Engineer: Which surface of the bacterial protein NinB does this 64-residue minibinder cover?

NinB: MAEKRRFVIRSREIAERAAEFVRGLPIRERPLEVVVRPHKSKRSLEQNAYYWQLIGEIADFMGDDKRSVSLEMKARFLEPVKIVRLSDGSQAAIYPSTADMTVKELAAFCEMIEAFAIRELGFVRMVA

Starting binder: NEEEEEEKVLEAHPGDMKETAAQFKSILKKADPKERKEILEAFKEIFEKQIQYQKDYLEEIAEQ

This is the structural model for those sequences.
């Protein structure tokens, strides 16, 4: 597999180097692709892992399924992505993945979950 | 403290993927047939973002 060239655009200088690199790319019969997308840091990945650890601890405390606890927290604190009609005429909400949230959004969500669990559920963290 | 030095290797976030799959199955099973395309598209977008999340992580650790 050919190696990819990757630039994390943290400054104008890096952006300029990326532009120069693209300008120098060869024109080939099989064309090259340039992809620009938001960079996710390792801290955002660690924050998502923390979310599922927190949900798991709450689920264990309640004796409940972690996916049910996660969806309940989303229903309490997040806006649904879409609301759809069921065959019986009622509605169901589709909630976002935590993988689609920013680090700041996910951290705030985790804080709301923990505060709710402590205050309303009597949750106590299992920390040695 | 050196929290950035101790990087946690994510084994894929099965909770996130499984939760989305459970939502999809439950809603699609009970959905008005007229809603089917819209539901499929909404969940396709969610799954694509989850896959991209994992791909971005793997690329990030490969850069180190």
């Amino acid at each position: 597999m050919a190696e990819k060239r990757r630039f994390v655009i943290r400054s104008r200088e890096i952006a300029e180097r990326a532009a120069e690199f693209v300008r120098g790319l060869p024109i080939r019969e099989r064309p090259l692709e340039v992809v620009v997308r938001p960079h996710k840091s390792k801290r955002s990945l660690e924050q998502n892992a923390y979310y599922w650890q927190l949900i798991g601890e709450i689920a264990d405390f309640m004796g409940d399924d972690k996916r049910s606890v996660s969806l309940e927290m989303k229903a309490r604190f997040l806006e649904p992505v879409k609301i759809v009609r069921l065959s019986d005429g009622s509605q169901a909400a589709i909630y976002p993945s935590t993988a689609d949230m920013t680090v700041k959004e996910l951290a705030a969500f985790c804080e709301m979950i923990e505060a709710f669990a402590i205050r309303e559920l009597g949750f106590v963290r299992m920390v040695a | 403290n050196e929290e950035e030095e101790e990087e946690k290797v994510l084994e894929a976030h099965p909770g996130d993927m499984k939760e989305t799959a459970a939502q999809f199955k439950s809603i699609l099973k009970k959905a008005d047939p007229k809603e089917r395309k819209e539901i499929l598209e909404a969940f396709k977008e969610i799954f694509e973002k989850q896959i991209q999340y994992q791909k971005d992580y793997l690329e990030e650790i490969a850069e180190q």

Analyst: Its two helices lie across NinB's helical face around W52 and L71, the strands carrying V84 and I94, and nearby loops. All structures and binding effects here are a model's presumably reasonable guesses, not measurements.

Engineer: After E7Q/E19F/D56E, does predicted binding go down?

Analyst: Yes, steeply, and no reliable pose emerges. In the parent sequence, the best design so far, E19 lies against NinB's W52, R67 and L71, hydrogen-bonds to S70 and pairs with K74. Phenylalanine cannot make those polar bonds, a plausible cause, though contact-free E7 and D56, paired with NinB's R37, change too.

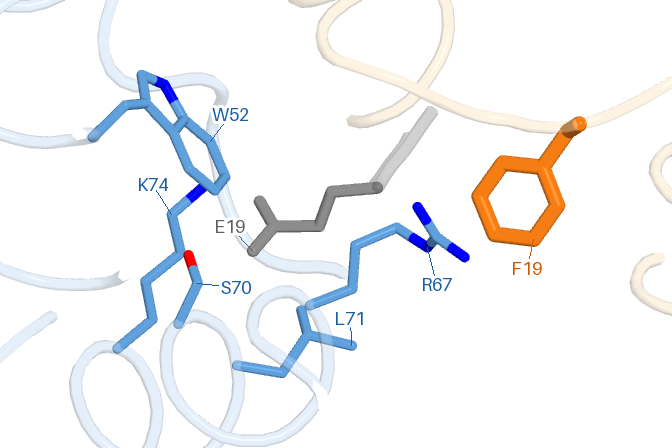
E19F overlaid on the earlier pose near W52, R67, S70, L71 and K74, with the old side chain gray, the new orange and target residues blue. Each close-up shows one of several predicted models, with close polar atoms joined by dashes; some don't hold up in repeat predictions, and the text doesn't count them.

Engineer: What verdict would you give E19P/I27R/Y57K?

Analyst: Very unfavourable in the prediction, with no dependable pose. Proline removes E19's charge and may kink the first helix. Positive charges also replace I27, against NinB's A92 and I94, and Y57, against L45. Any could contribute.

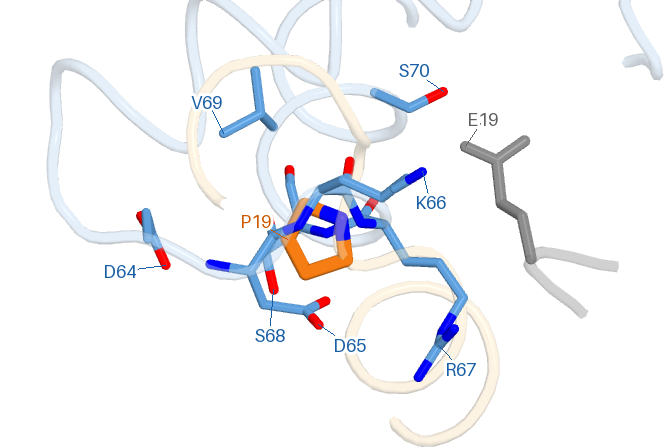
E19P overlaid on the earlier pose beside NinB's D64 through S70.

Engineer: Would you expect I27V/Q52F/D56P to bind less well?

Analyst: Yes, its predicted binding is weaker, and placement is uncertain. Valine shortens the side chain facing NinB's strands, and the binder's Q52 only grazed R37. Proline removes D56's charge and could disrupt the second helix.

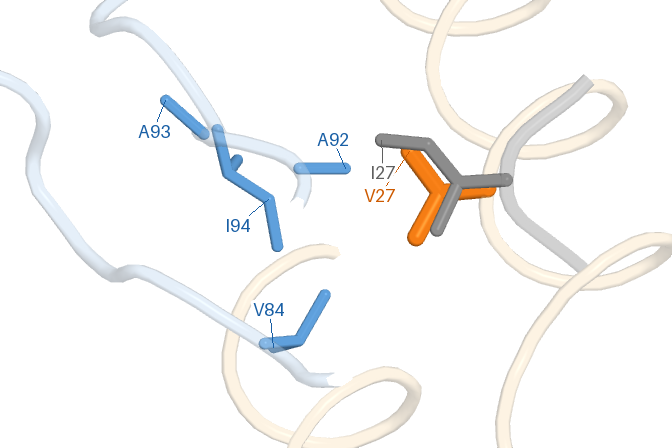
I27V near NinB's V84, A92, A93 and I94.

Engineer: Following G15L, how does the candidate compare?

Analyst: It is predicted to bind comparably. Leucine rests against NinB's W52, which glycine hardly reached, but that brings no clear gain, so glycine stays.

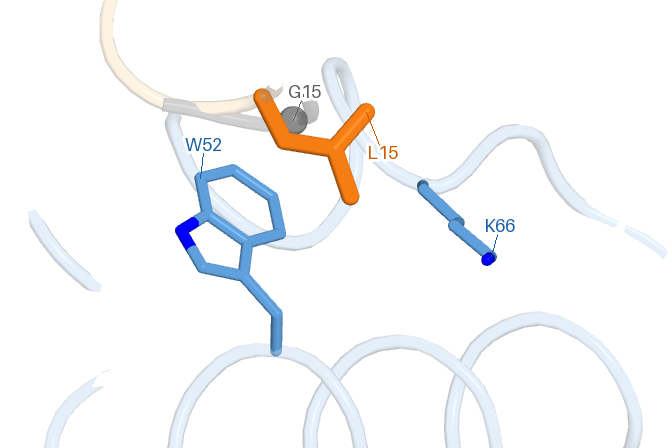
G15L beside NinB's W52 and K66.

Engineer: Is E5R/A12V/K18Q predicted to be worse at binding?

Analyst: No, it is predicted to be better and becomes the parent sequence. Positions 5 and 12 make no lasting contact before or after, and 18 still only brushes NinB's R67, so contacts don't explain the gain.

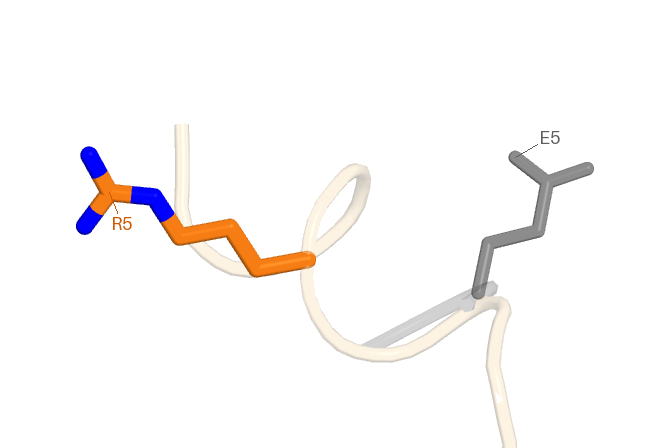
E5R, with the old binder overlaid on the new pose and no target residue close enough to draw.

Engineer: Does E35K lower predicted binding?

Analyst: Yes, sharply, leaving no trustworthy pose. E35, in the second helix, sat against NinB's R85, so lysine probably brings like charges together.

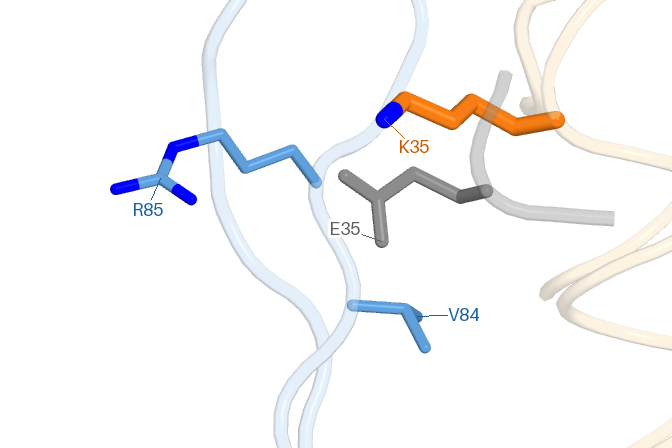
E35K near NinB's V84 and R85.

Engineer: Your verdict on G15D/A22L/Q50E/Y53I?

Analyst: Favourable; predicted binding rises and all four carry forward. D15 meets NinB's W52 and forms salt bridges with K66 and R67, suiting that positive patch. L22 skims R67 as alanine did, and E50 retains the hydrogen bond to S97. I53 keeps tyrosine's contact with A99 but gives up L45 and N48. The pose shifts and two salt bridges disappear elsewhere, so no single swap earns the credit.

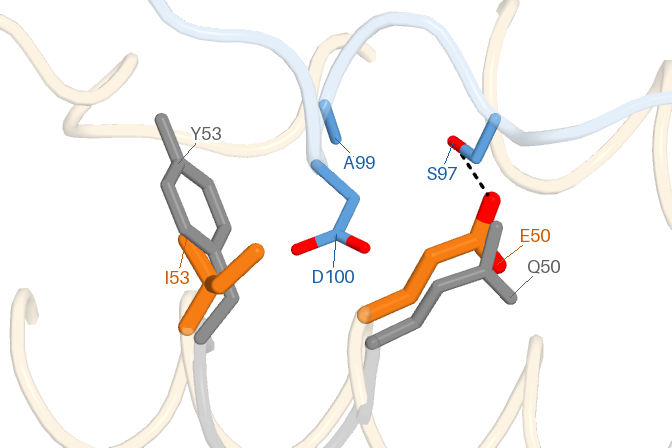
Y53I and Q50E near NinB's S97, A99 and D100, with the old binder overlaid on the new pose.

Engineer: Is L10F/D16N/T20I/I39V expected to weaken binding?

Analyst: No, similar binding is expected, and none is kept. Position 10 trades NinB's S44 for L45. N16 preserves aspartate's hydrogen bonds to N48, W52 and T98 and adds S97, while E50 loses packing there. Position 20 remains marginal, and V39 still meets V84.

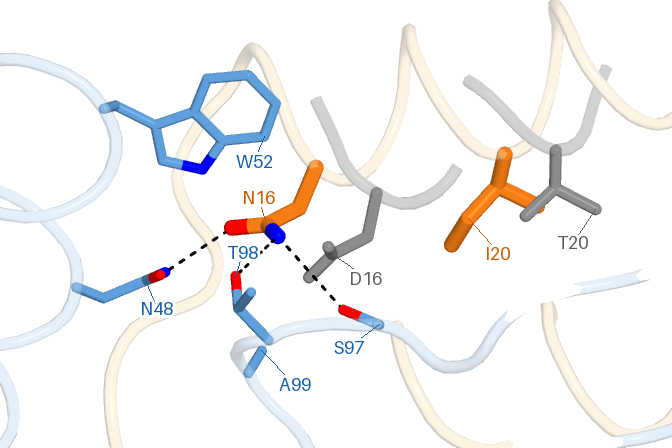
D16N and T20I near NinB's N48, W52, S97, T98 and A99.

Engineer: How does P14S/I27N/K30R/Y57D compare with the parent sequence?

Analyst: It binds better in the model and takes over. D57 exchanges tyrosine's packing on NinB's L45 for salt bridges with K42 and R43, and as the pose shifts, the binder's V9 and V12 settle against L45. N27 touches the strands more lightly than isoleucine, R30 keeps lysine's contacts with L86 and S87, and position 14 makes none. The new charge pairing may help, but it isn't isolated.

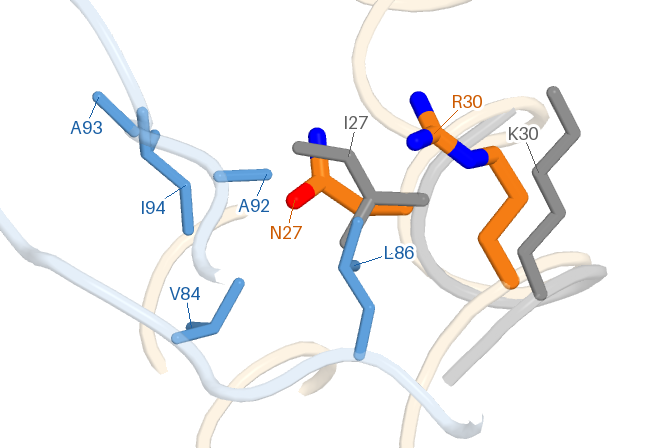
I27N and K30R near NinB's V84, L86, A92, A93 and I94.

Engineer: Is Q52D predicted to be a worse binder?

Analyst: Yes, as modelled. Neither residue holds a contact with NinB, and the binder's E35 moves from R85 to S87. That offers no clear explanation, though aspartate generally favours helices less than glutamine.

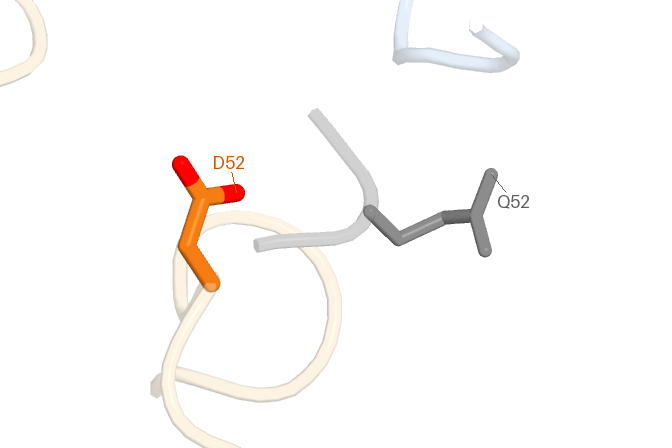
Q52D, with the old binder overlaid on the new pose and no target residue close enough to draw.

Engineer: With D15F, does modelled binding drop?

Analyst: Yes, the predicted drop is large, with no convincing pose. Aspartate lay against NinB's W52 and paired with K66. Losing that charge may matter, and so may the ring's bulk, since uncharged glycine and leucine were tolerated in an earlier background.

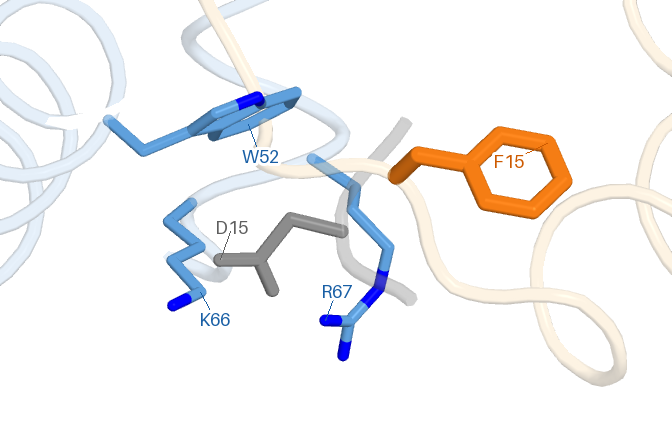
D15F overlaid on the earlier pose near NinB's W52, K66 and R67.

Engineer: How would you judge K8A?

Analyst: Unfavourable; computed binding falls. Lysine lightly touched NinB's L45 and A49, alanine does not, and the binder's E19 loses its packing against R67. The long side chain may help seat the first helix.

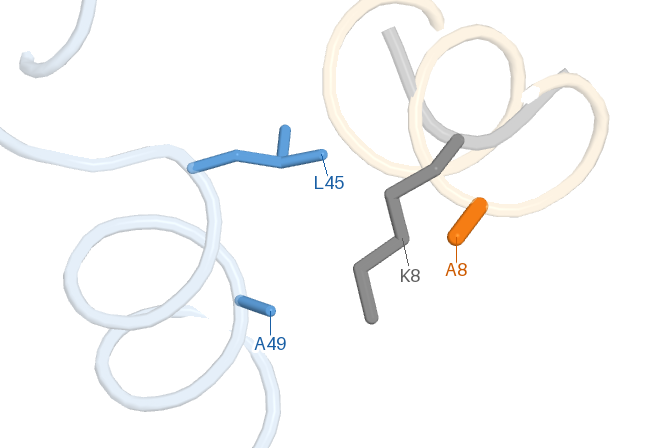
K8A near NinB's L45 and A49.

Engineer: Is E6R expected to bind less well than the parent sequence?

Analyst: No, its predicted binding is stronger, and it is kept. Position 6 has no stable contact either way, so the effect is probably indirect. The binder's K8 now rests on NinB's L45, and R30 and E35 gain hydrogen bonds to the backbone of Q91 and S87, while D16 loses N48 and E35 leaves R85.

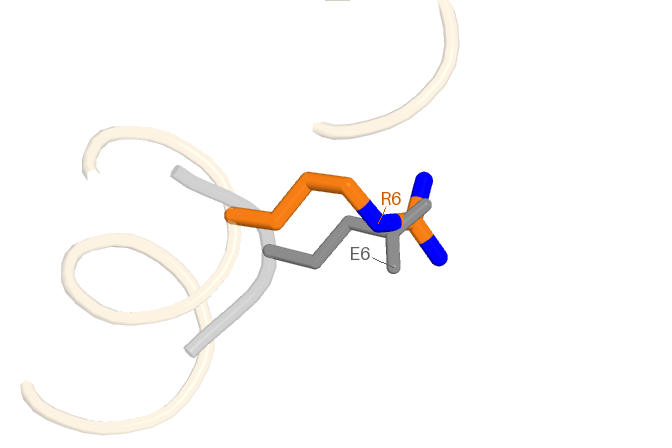
E6R, with no target residue close enough to draw.

Engineer: Where does Q23Y/R30M/A31L/E60Q stand against the parent sequence?

Analyst: Its predicted binding is far worse. Y23 keeps NinB's L71 and I94 and adds packing on Y95, but its backbone hydrogen bond moves from Y95 to A93. M30 loses arginine's hold on L86, S90 and Q91, L31 loses alanine's faint touch on L86, and position 60 stays unengaged. Releasing that end of the strands is a likely, though unisolated, cause.

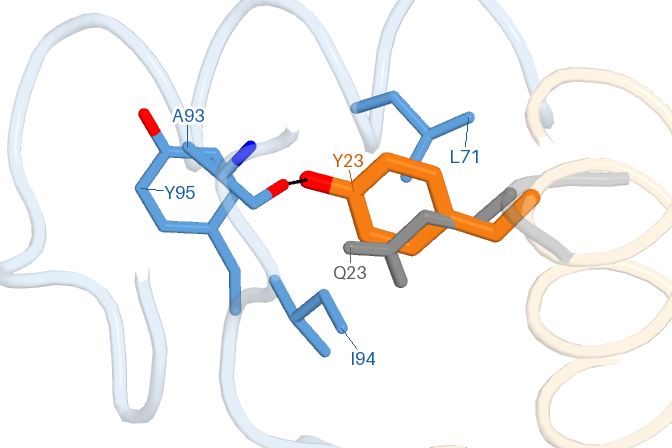
Q23Y near NinB's L71, A93, I94 and Y95.

Engineer: Is V9T/I39E/D57Q/E63R worse?

Analyst: Yes, much worse by prediction, with no credible pose. Polar groups replace the binder's hydrophobic contacts with NinB's L45 and V84, and Q57 cannot keep the salt bridge to R43. E63 had no steady partner. The first three are all plausible causes.

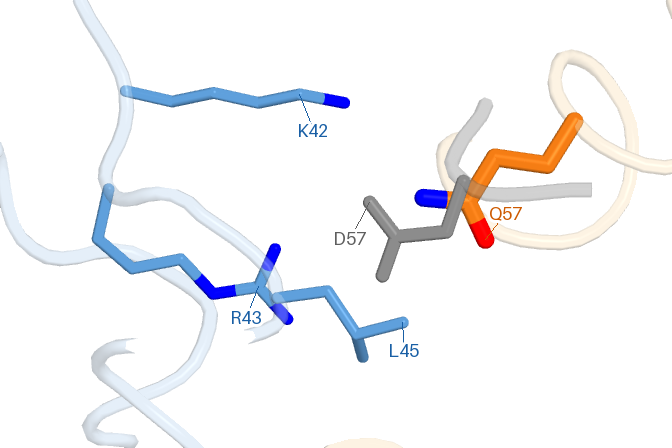
D57Q overlaid on the earlier pose near NinB's K42, R43 and L45.

Engineer: Does predicted binding decline after Q18R?

Analyst: No, it stays level, and glutamine remains. Q18 hydrogen-bonded to NinB's R67. Arginine still lies against it, and the adjacent like charge seems tolerated.

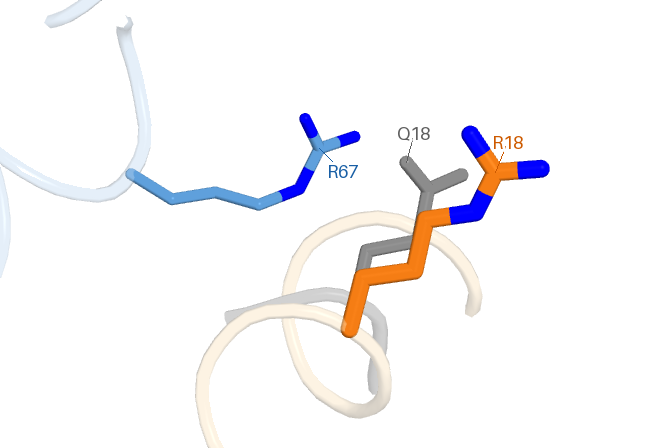
Q18R beside NinB's R67.

Engineer: And the verdict on Q23E?

Analyst: Neutral; computed binding is flat, so it isn't adopted. Glutamate loses NinB's I94 but keeps L71 and the hydrogen bond to Y95's backbone, perhaps because its shape resembles glutamine's.

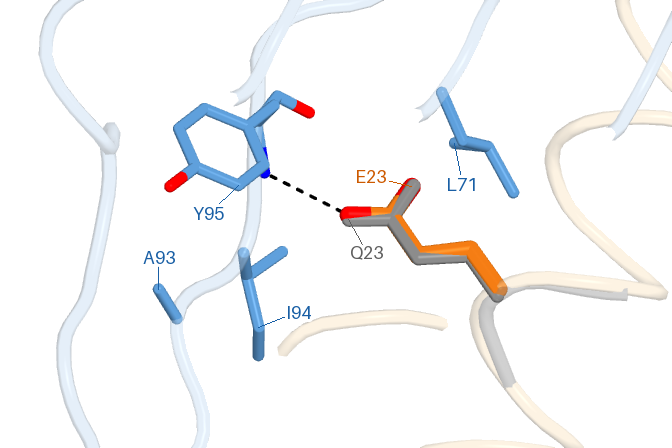
Q23E near NinB's L71, A93, I94 and Y95.

Engineer: Which design is best overall?

Analyst: The E6R candidate, which carries E5R/E6R/A12V/P14S/G15D/K18Q/A22L/I27N/K30R/Q50E/Y53I/Y57D. It is predicted to bind far better than the start, with a confidently modelled interface.

Final binder: NEEERREKVLEVHSDDMQETALQFKSNLKRADPKERKEILEAFKEIFEKEIQIQKDDLEEIAEQ

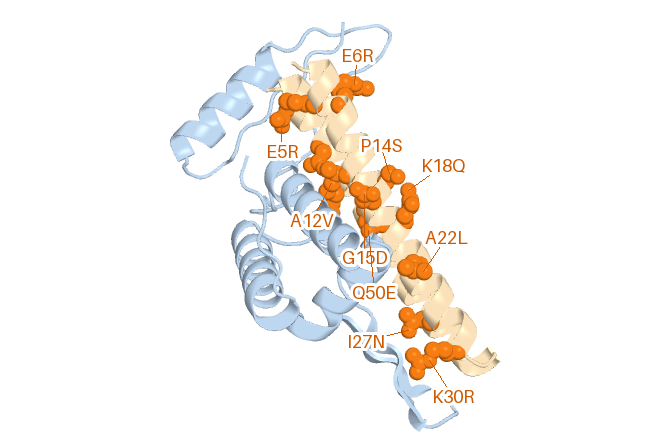
The final complex, with NinB pale blue, the binder pale orange and side chains that differ from the start as orange spheres.

Engineer: So what does NinB want from a binder?

Analyst: The predictions favour acidic side chains facing its positive residues: binder D15 at K66, E19 at K74, E38 at K82, D56 at K42 and D57 at R43. They favour nonpolar packing from V9, V12 and K8's long chain around L45, L22 at L71, I39 at V84, F43 at I94 and I53 at A99. Hydrogen bonds complete the interface, from D16 to W52 and T98, glutamine or glutamate at 23 to Y95, R30 to S90 and Q91, E35 to S87 and E50 to S97. Arginine is favoured at binder position 6, despite making no steady contact.

The single swaps argue against phenylalanine at 15, lysine at 35, alanine at 8 and aspartate at 52. Combined swaps suggest, less firmly, avoiding prolines within the helices, polar residues at 9 and 39, and the loss of E19, R30 or D57.